The target is a DUF6966 domain-containing protein from Pseudomonas, possibly just one domain of it.

Target sequence: MNNYESAVLVLEEMATLLDMAGIRDWAEGLRRVGSYSESEATVLYSAVLRMYGGSGSLSDIVLYHDGKLLKAENDRFDELRSKLYLICR

Its site is a mostly helical surface, rich in charged side chains, with a tyrosine and a leucine toward one end. The binder is a helical minibinder of 90 residues.

Starting binder: NFETPEELKEKMELREKVMSLLRYANRLLLDVIKILDSGKAEEPENKKKIKEKIKKAKKYLKEVKEKYDVESDPDVKTYVELVESMLKEV

Computed backbone of the complex, before any changes:
Amino acid sequence: MNNYESAVLVLEEMATLLDMAGIRDWAEGLRRVGSYSESEATVLYSAVLRMYGGSGSLSDIVLYHDGKLLKAENDRFDELRSKLYLICR
Amino acid sequence: NFETPEELKEKMELREKVMSLLRYANRLLLDVIKILDSGKAEEPENKKKIKEKIKKAKKYLKEVKEKYDVESDPDVKTYVELVESMLKEV
């Protein structure tokens, strides 16, 4: 599986976790970026990397549901967030 | 095989500790990689941060490998492999 294919799969899994936590704007944003074609891979990677900068960025997200921390989901999200950065950098 | 409730609790608590150590190592190493990618690694404050973060991440990974049968738990193994791949980048 090439880097583009890996990034798209990671983006979708992250978006699913965000939906579980009710963070719909980020889930929609990740899915929108994941819809770039393989010929647009460089655009996809650049869009992803811009998400890691600044306050309120992808780096700051913590997953809750009904005020409770989603421990297992956060463990997975943290893993995927680092994997996505490494794929796109 | 059957496990007592106390044995299961201890096993779950160990796994939770291990996952916390891996999460800490992961976050430390992502911070380092972002500093390296920023081109500011040579600033004195950043040199110190990088060195300290790598040292802590390596310590946490060592503790995980010493205390836990990583090969028996696919999710933990996958996380360990991520942390190891991040260490190659620093």

Binder helix 1 runs along the site from target K71, past D75, D78 and S82, to Y85 and R89, while helix 3 lies against target E79, S82 and R89. All structures and binding effects here are predicted by computation, with no experimental measurements behind them. Each variant adds mutations to the template, the best binder so far, and is compared with it.

## Variant 1: L30Q/I33L/P44E

L30Q/I33L/P44E ranks far worse than the starting design. Binder L30 and I33 both rest against target Y85, whereas P44, in helix 2, has no lasting target contact. The variant cannot be placed reliably on the target. A polar glutamine may suit the aromatic ring poorly, but its effect is not isolated.

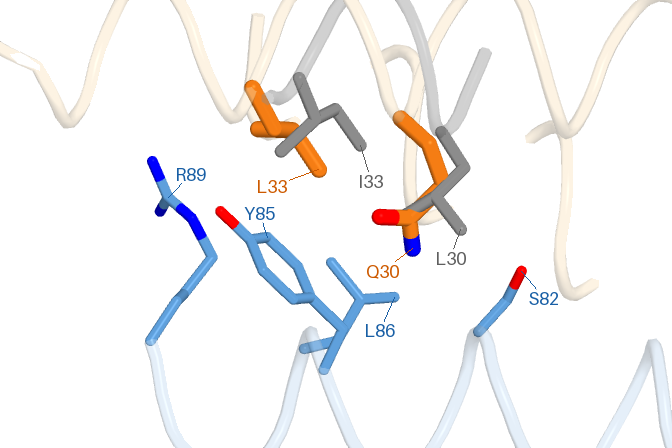
L30Q and I33L near target S82, Y85, L86 and R89, with old side chains gray, new ones orange and target residues blue. In every panel, a dashed line is a polar contact in that particular model; the text follows the consensus of the predictions, so the two can differ.

## Variant 2: S20N/L30I

S20N/L30I is expected to reduce affinity sharply. Binder S20 only grazes target K71, while L30 leans on target Y85. Isoleucine branches closer to the backbone than leucine and may fit differently, but no dependable model of the complex emerges to test that idea.

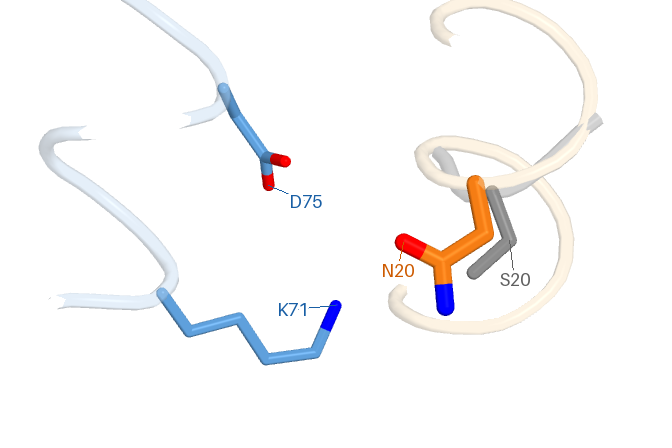
S20N, overlaid on the template's pose, beside target K71 and D75.

## Variant 3: N26D/L30I

With N26D/L30I, the design ranks worse. Binder D26 keeps the hydrogen bond to target S82 but loses the one to the target's D78 backbone, plausibly because aspartate lacks asparagine's donor group. Binder I30 touches target S82, Y85 and L86, yet binder I33 trades Y85 for L86, and packing against target K71 and D75 disappears.

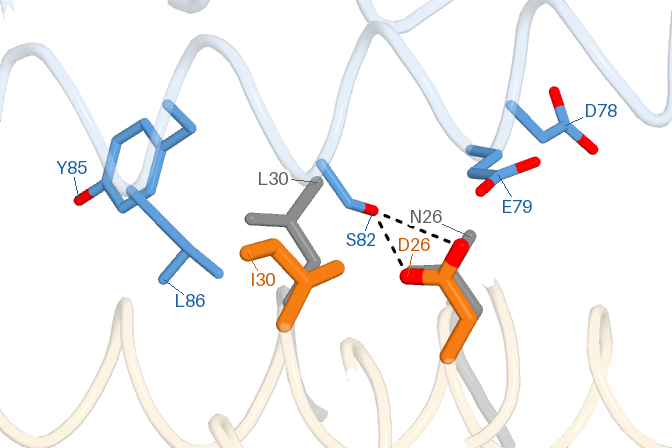
N26D and L30I with target D78, E79, S82, Y85 and L86.

## Variant 4: E16D/D37E/L82R

E16D/D37E/L82R is predicted to destabilize the complex greatly. In the template, binder E16 meets target K71, binder D37 engages target Y85 and R89, and binder L82 lies against target E79. The acidic swaps preserve charge but alter reach, and arginine adds charge at a packing position. With the new arrangement uncertain, any could be responsible.

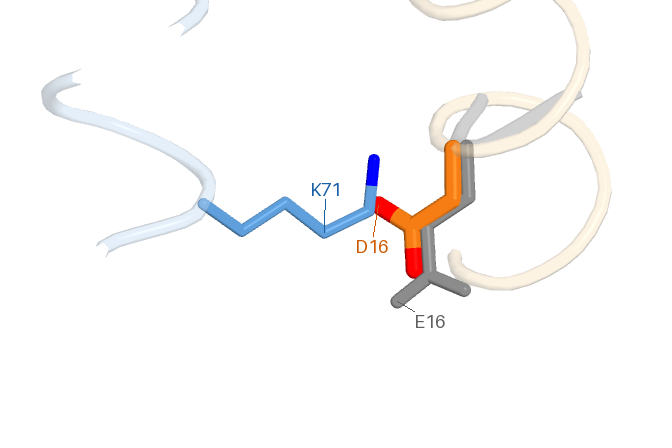
E16D near target K71, superimposed on the template's pose.

## Variant 5: L30Y/I33M/D37A

A large reduction in affinity is expected from L30Y/I33M/D37A. All three original residues contact target Y85. The new contacts are unresolved, but alanine can supply neither aspartate's hydrogen bond to that tyrosine nor its salt bridge to target R89.

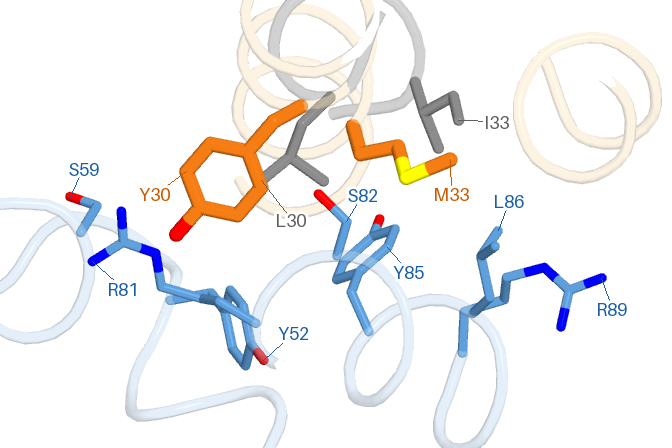
L30Y and I33M among target residues including Y52, S82, Y85 and L86.

## Variant 6: L30M/K34Q/V64I

L30M/K34Q/V64I ranks better and becomes the template. Binder M30 reaches target S82 as well as Y85. Binder Q34 stays against target Y85 but gives up lysine's hydrogen bonds to target S59 and the Y52 backbone, and binder position 64 remains without a steady contact.

Elsewhere, binder M86 gains target L86, and binder R23 and R27 lose contacts with target D78. R23 also no longer sits close to the target's positive K71. Less repulsion may help, though no single mutation can take the credit.

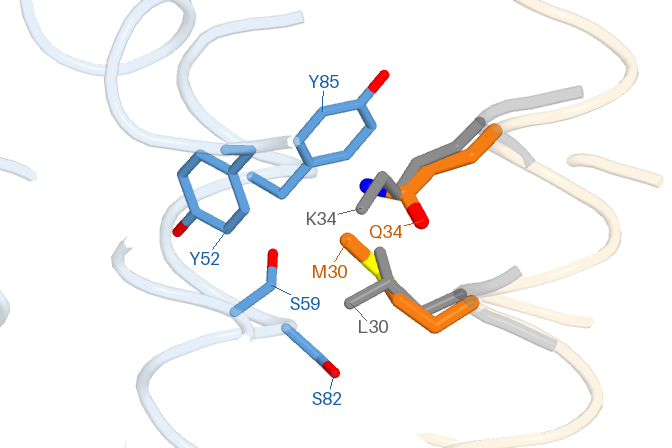
L30M and K34Q with target Y52, S59, S82 and Y85.

## Variant 7: R23H/L82R/M86Y

R23H/L82R/M86Y is predicted to be strongly destabilizing, and no trustworthy bound arrangement is found. It replaces an arginine paired with target D75 and two hydrophobic residues covering target E79, S82, K83 and L86. Binder R82 might be repelled by target K83, and binder Y86 might be too bulky.

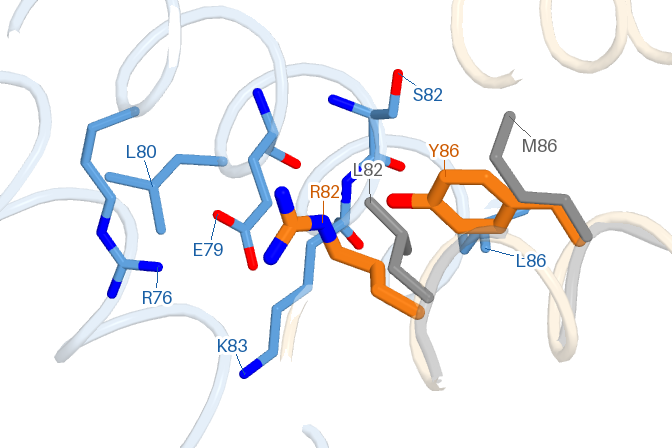
L82R and M86Y, overlaid on the template's pose, near target E79, S82, K83 and L86.

## Variant 8: N26E/E42D/Y79F

The combination N26E/E42D/Y79F ranks far below the template. Binder N26 hydrogen-bonds to target S82 and the D78 backbone, binder Y79 rests on target E79, and the binder's loop residue E42 has no regular partner. A longer, charged side chain at 26 could disrupt those bonds, although the variant's placement is too uncertain to tell.

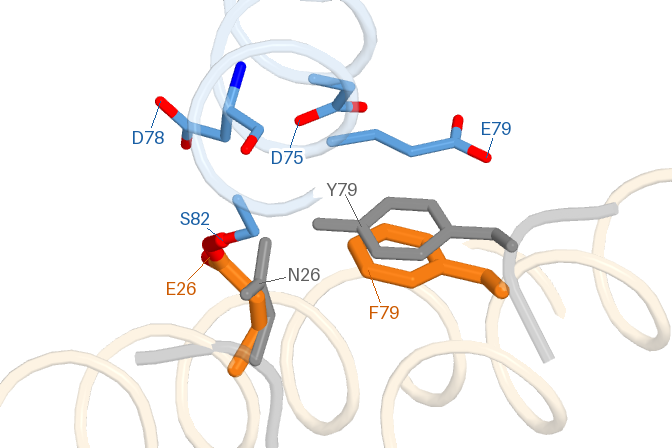
N26E and Y79F beside target D75, D78, E79 and S82.

## Variant 9: E42D/L82F/M86I

E42D/L82F/M86I is expected to reduce affinity substantially. Apart from the loop mutation, it reshapes the helix 3 pair lying on target E79, S82, K83 and L86. No clear binding mode results. Both replacements are hydrophobic, which suggests that shape matters here too.

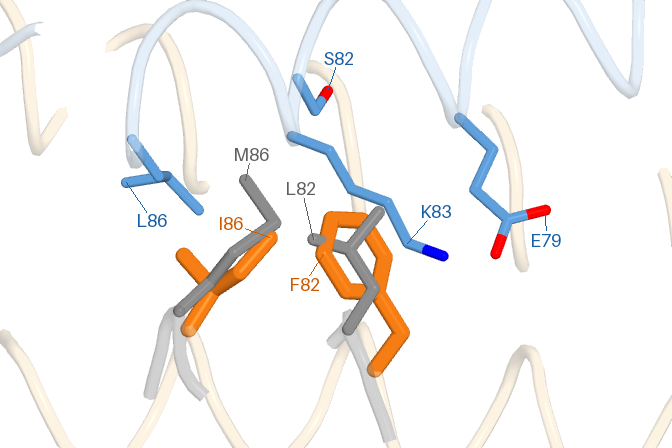
L82F and M86I with target E79, S82, K83 and L86.

## Variant 10: E16D/Y79N

E16D/Y79N ranks far worse. The shorter binder D16 loses the salt bridge to target K71 and merely brushes it. Binder N79 still touches target E79, though with less surface to offer than a ring. Binder N26 also loses its bond to the target's D78 backbone, and binder M86 leaves target L86, so the cost may be spread across the interface.

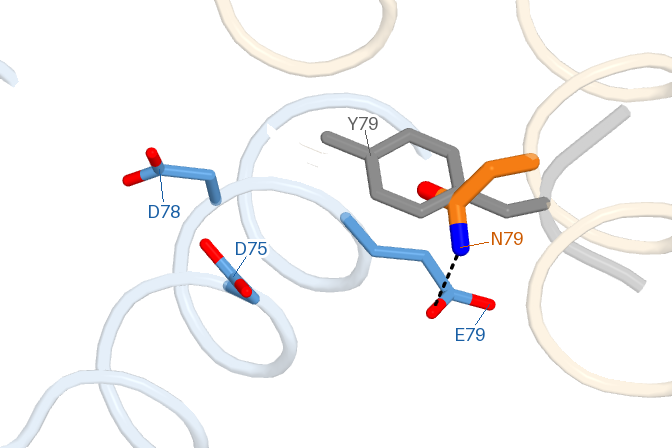
Y79N next to target D75, D78 and E79.

## Variant 11: N26K/M30L/E89F

Severe destabilization is predicted for N26K/M30L/E89F, which has no convincing docked position. Position 30 simply regains its starting leucine. The likelier causes are the loss of the binder's hydrogen-bonding amide at 26 and of the glutamate that pairs with target R89.

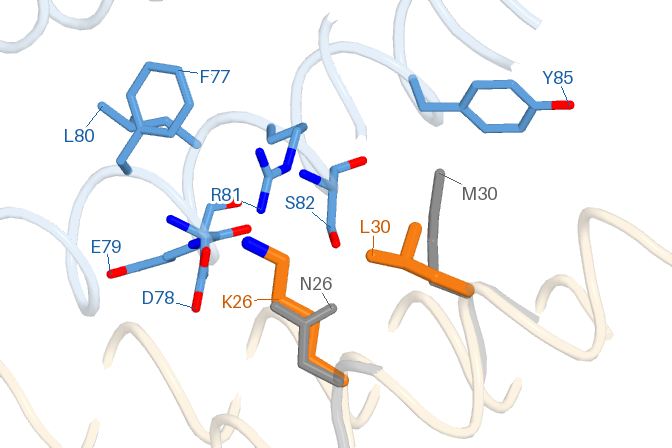
N26K and M30L, superimposed on the template's pose, near target D78, R81, S82 and Y85.

## Variant 12: S20T/M30L/T78E

S20T/M30L/T78E is expected to enhance affinity, and all three mutations carry forward. Binder T20 now skims target K71, and binder L30 covers target S82 and Y85 as methionine does. Where binder T78 hardly reaches target E79, the new glutamate forms a salt bridge with target R76. That pairing may explain the gain, despite bringing a negative charge close to target E79.

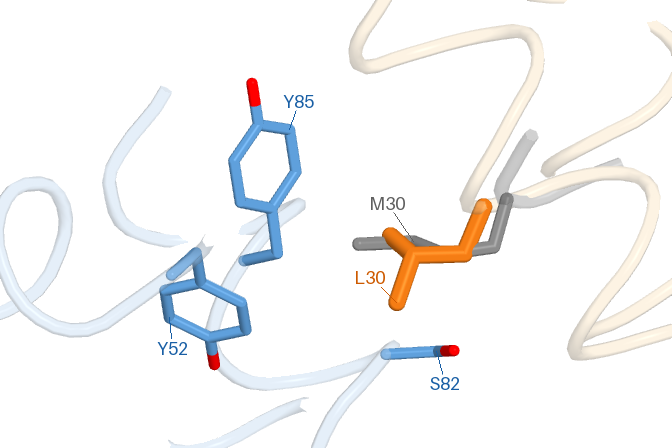
M30L with target Y52, S82 and Y85.

## Variant 13: L82S/M86F/E89N

Against the new template, L82S/M86F/E89N ranks far worse. Serine offers little to pack against target E79 and K83, phenylalanine adds rigid bulk near target S82, and asparagine cannot form a salt bridge with target R89. These are chemical inferences, since the variant's contacts cannot be assigned.

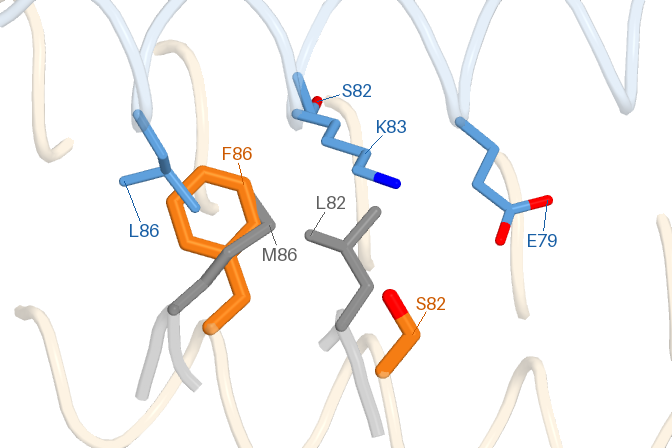
L82S and M86F near target E79, S82, K83 and L86.

## Variant 14: E78Q/Y79F

E78Q/Y79F is predicted to stabilize the complex and becomes the template. Binder Q78 gives up the salt bridge with target R76 but replaces the like-charge encounter with target E79 by a hydrogen bond, plausibly a favorable trade. Binder F79 keeps its ring against target E79. Y79F also appears in variant 8, so its acceptance here points toward N26E as the likelier problem there.

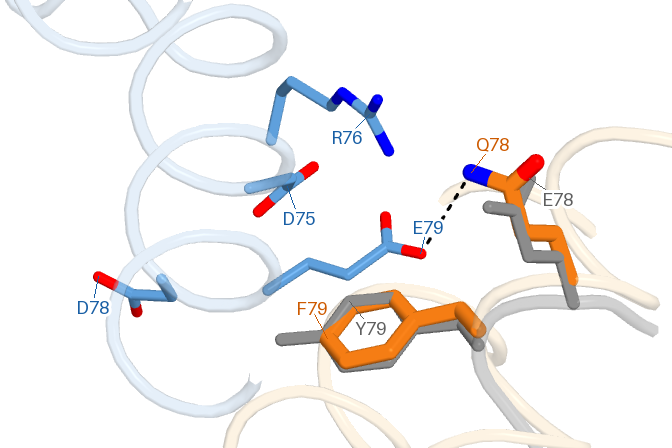
E78Q and Y79F with target D75, R76, D78 and E79.

## Variant 15: Q34F/D37L/Q78V

Q34F/D37L/Q78V is expected to reduce affinity. The binder shifts, setting its F34 against target Y52 and S59 and its L37 against target Y52 and Y85. Hydrogen bonds to target Y85 and E79 vanish, as does binder D37's salt bridge, and binder L30 slides from target Y85 to D78 and R81. The new hydrophobic contacts apparently do not repay these losses.

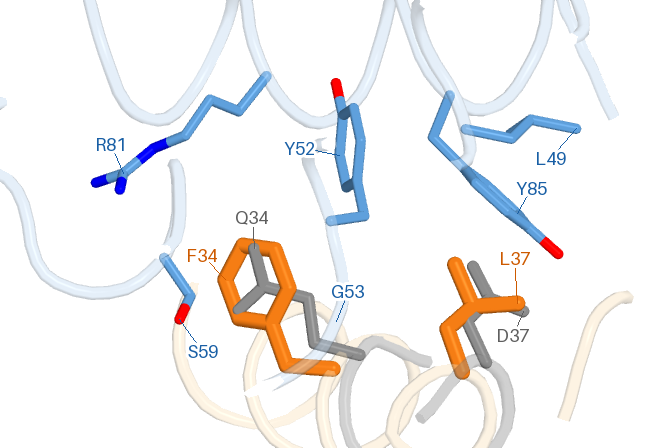
Q34F and D37L near target Y52, S59, R81 and Y85, with the template overlaid on the new pose.

## Variant 16: N26H/L30H/D37W

A much worse ranking follows from N26H/L30H/D37W. Rings replace three helix 1 side chains that together engage target D78, S82, Y85 and R89. Crowding and lost polar bonds are plausible causes, but the complex is not modelled well enough to show either.

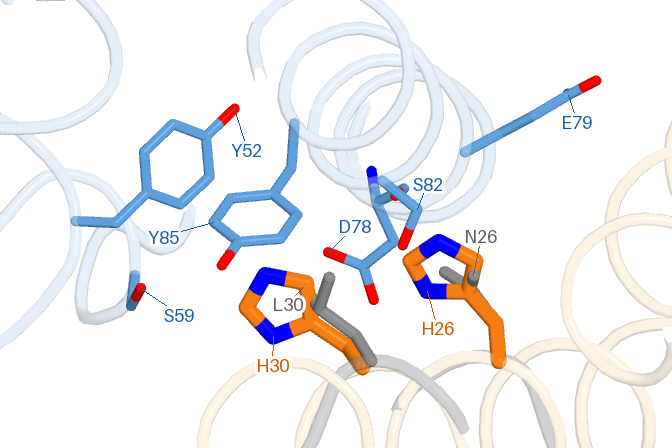
N26H and L30H, placed on the template's pose, near target D78, E79, S82 and Y85.

## Variant 17: E16Q/R23Y/F79R

E16Q/R23Y/F79R is predicted to destabilize the complex markedly. Binder Q16 loses target K71, while binder Y23 keeps arginine's packing against target D78. Binder R79 stays on target E79 and adds a salt bridge to target D78 and a hydrogen bond to the D75 backbone. Binder N26 and R27 gain hydrogen bonds too. The contacts thus explain the outcome poorly, although losing the K71 salt bridge echoes variant 10.

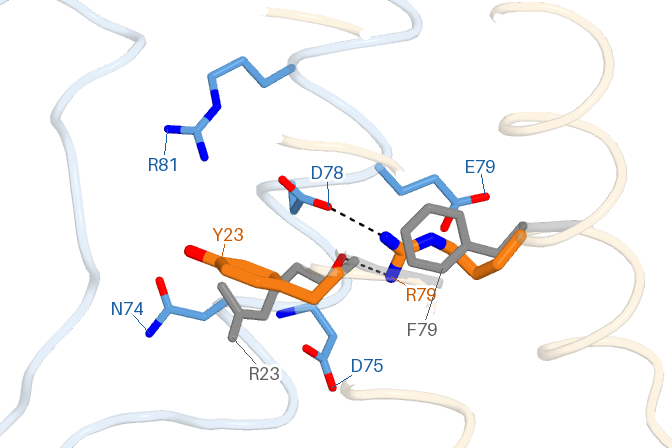
R23Y and F79R among target N74, D75, D78, E79 and R81.

## Variant 18: R23K/L82M/E89G

R23K/L82M/E89G ranks far worse. Binder K23 adds salt bridges to target D75 and D78, and binder M82 extends its packing to target S82 and L86. However, glycine loses the salt bridge to target R89 and generally weakens helices, and binder Q78 lets go of target E79. These losses may outweigh the gains.

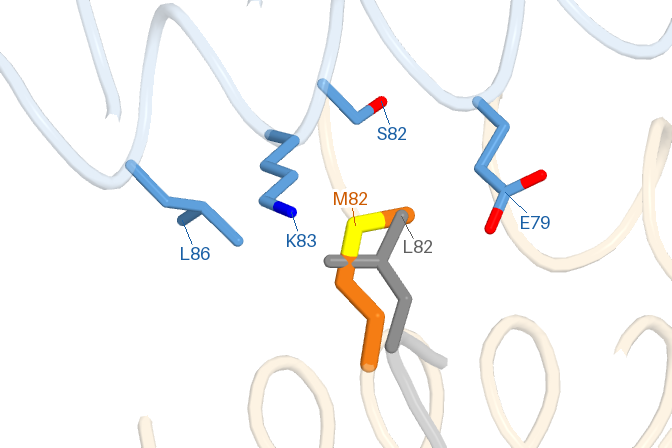
L82M with target E79, S82, K83 and L86.

## What the predictions favor

The best design is variant 14, which ranks far better than the start and differs from it by S20T/K34Q/V64I/T78Q/Y79F.

Final binder: NFETPEELKEKMELREKVMTLLRYANRLLLDVIQILDSGKAEEPENKKKIKEKIKKAKKYLKEIKEKYDVESDPDVKQFVELVESMLKEV

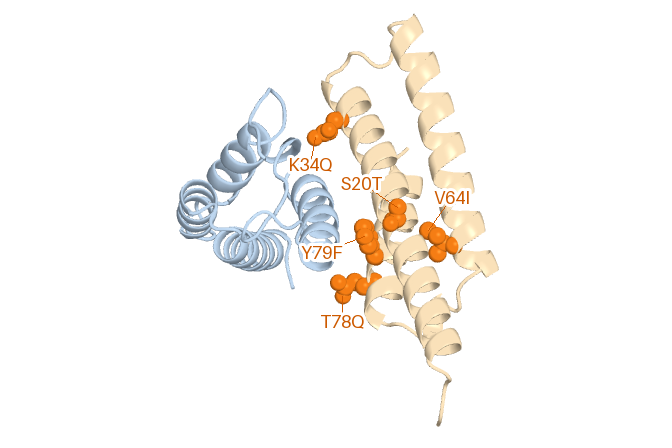
The final complex, with the target pale blue, the binder pale orange and side chains that differ from the start as orange spheres.

The predictions favor compact hydrophobic packing framed by well-placed polar groups, though mutations come in combinations and each preference is an inference. On binder helix 1, this means asparagine at 26 for target S82 and the D78 backbone, with leucine or methionine at 30, isoleucine at 33 and glutamine at 34 around target Y85. On helix 3, it means a neutral amide at 78 and an aromatic ring at 79 facing target E79, with leucine at 82 and methionine at 86 along the target helix.

Acidic residues hold both ends in the model: binder E16 pairs with target K71, and binder D37 and E89 with target R89. The predictions disfavor variants that resize or remove these acids, put a charge at binder position 26, or bring rings into binder positions 30, 82 or 86. Extra contacts elsewhere do not appear to compensate for giving up these anchors.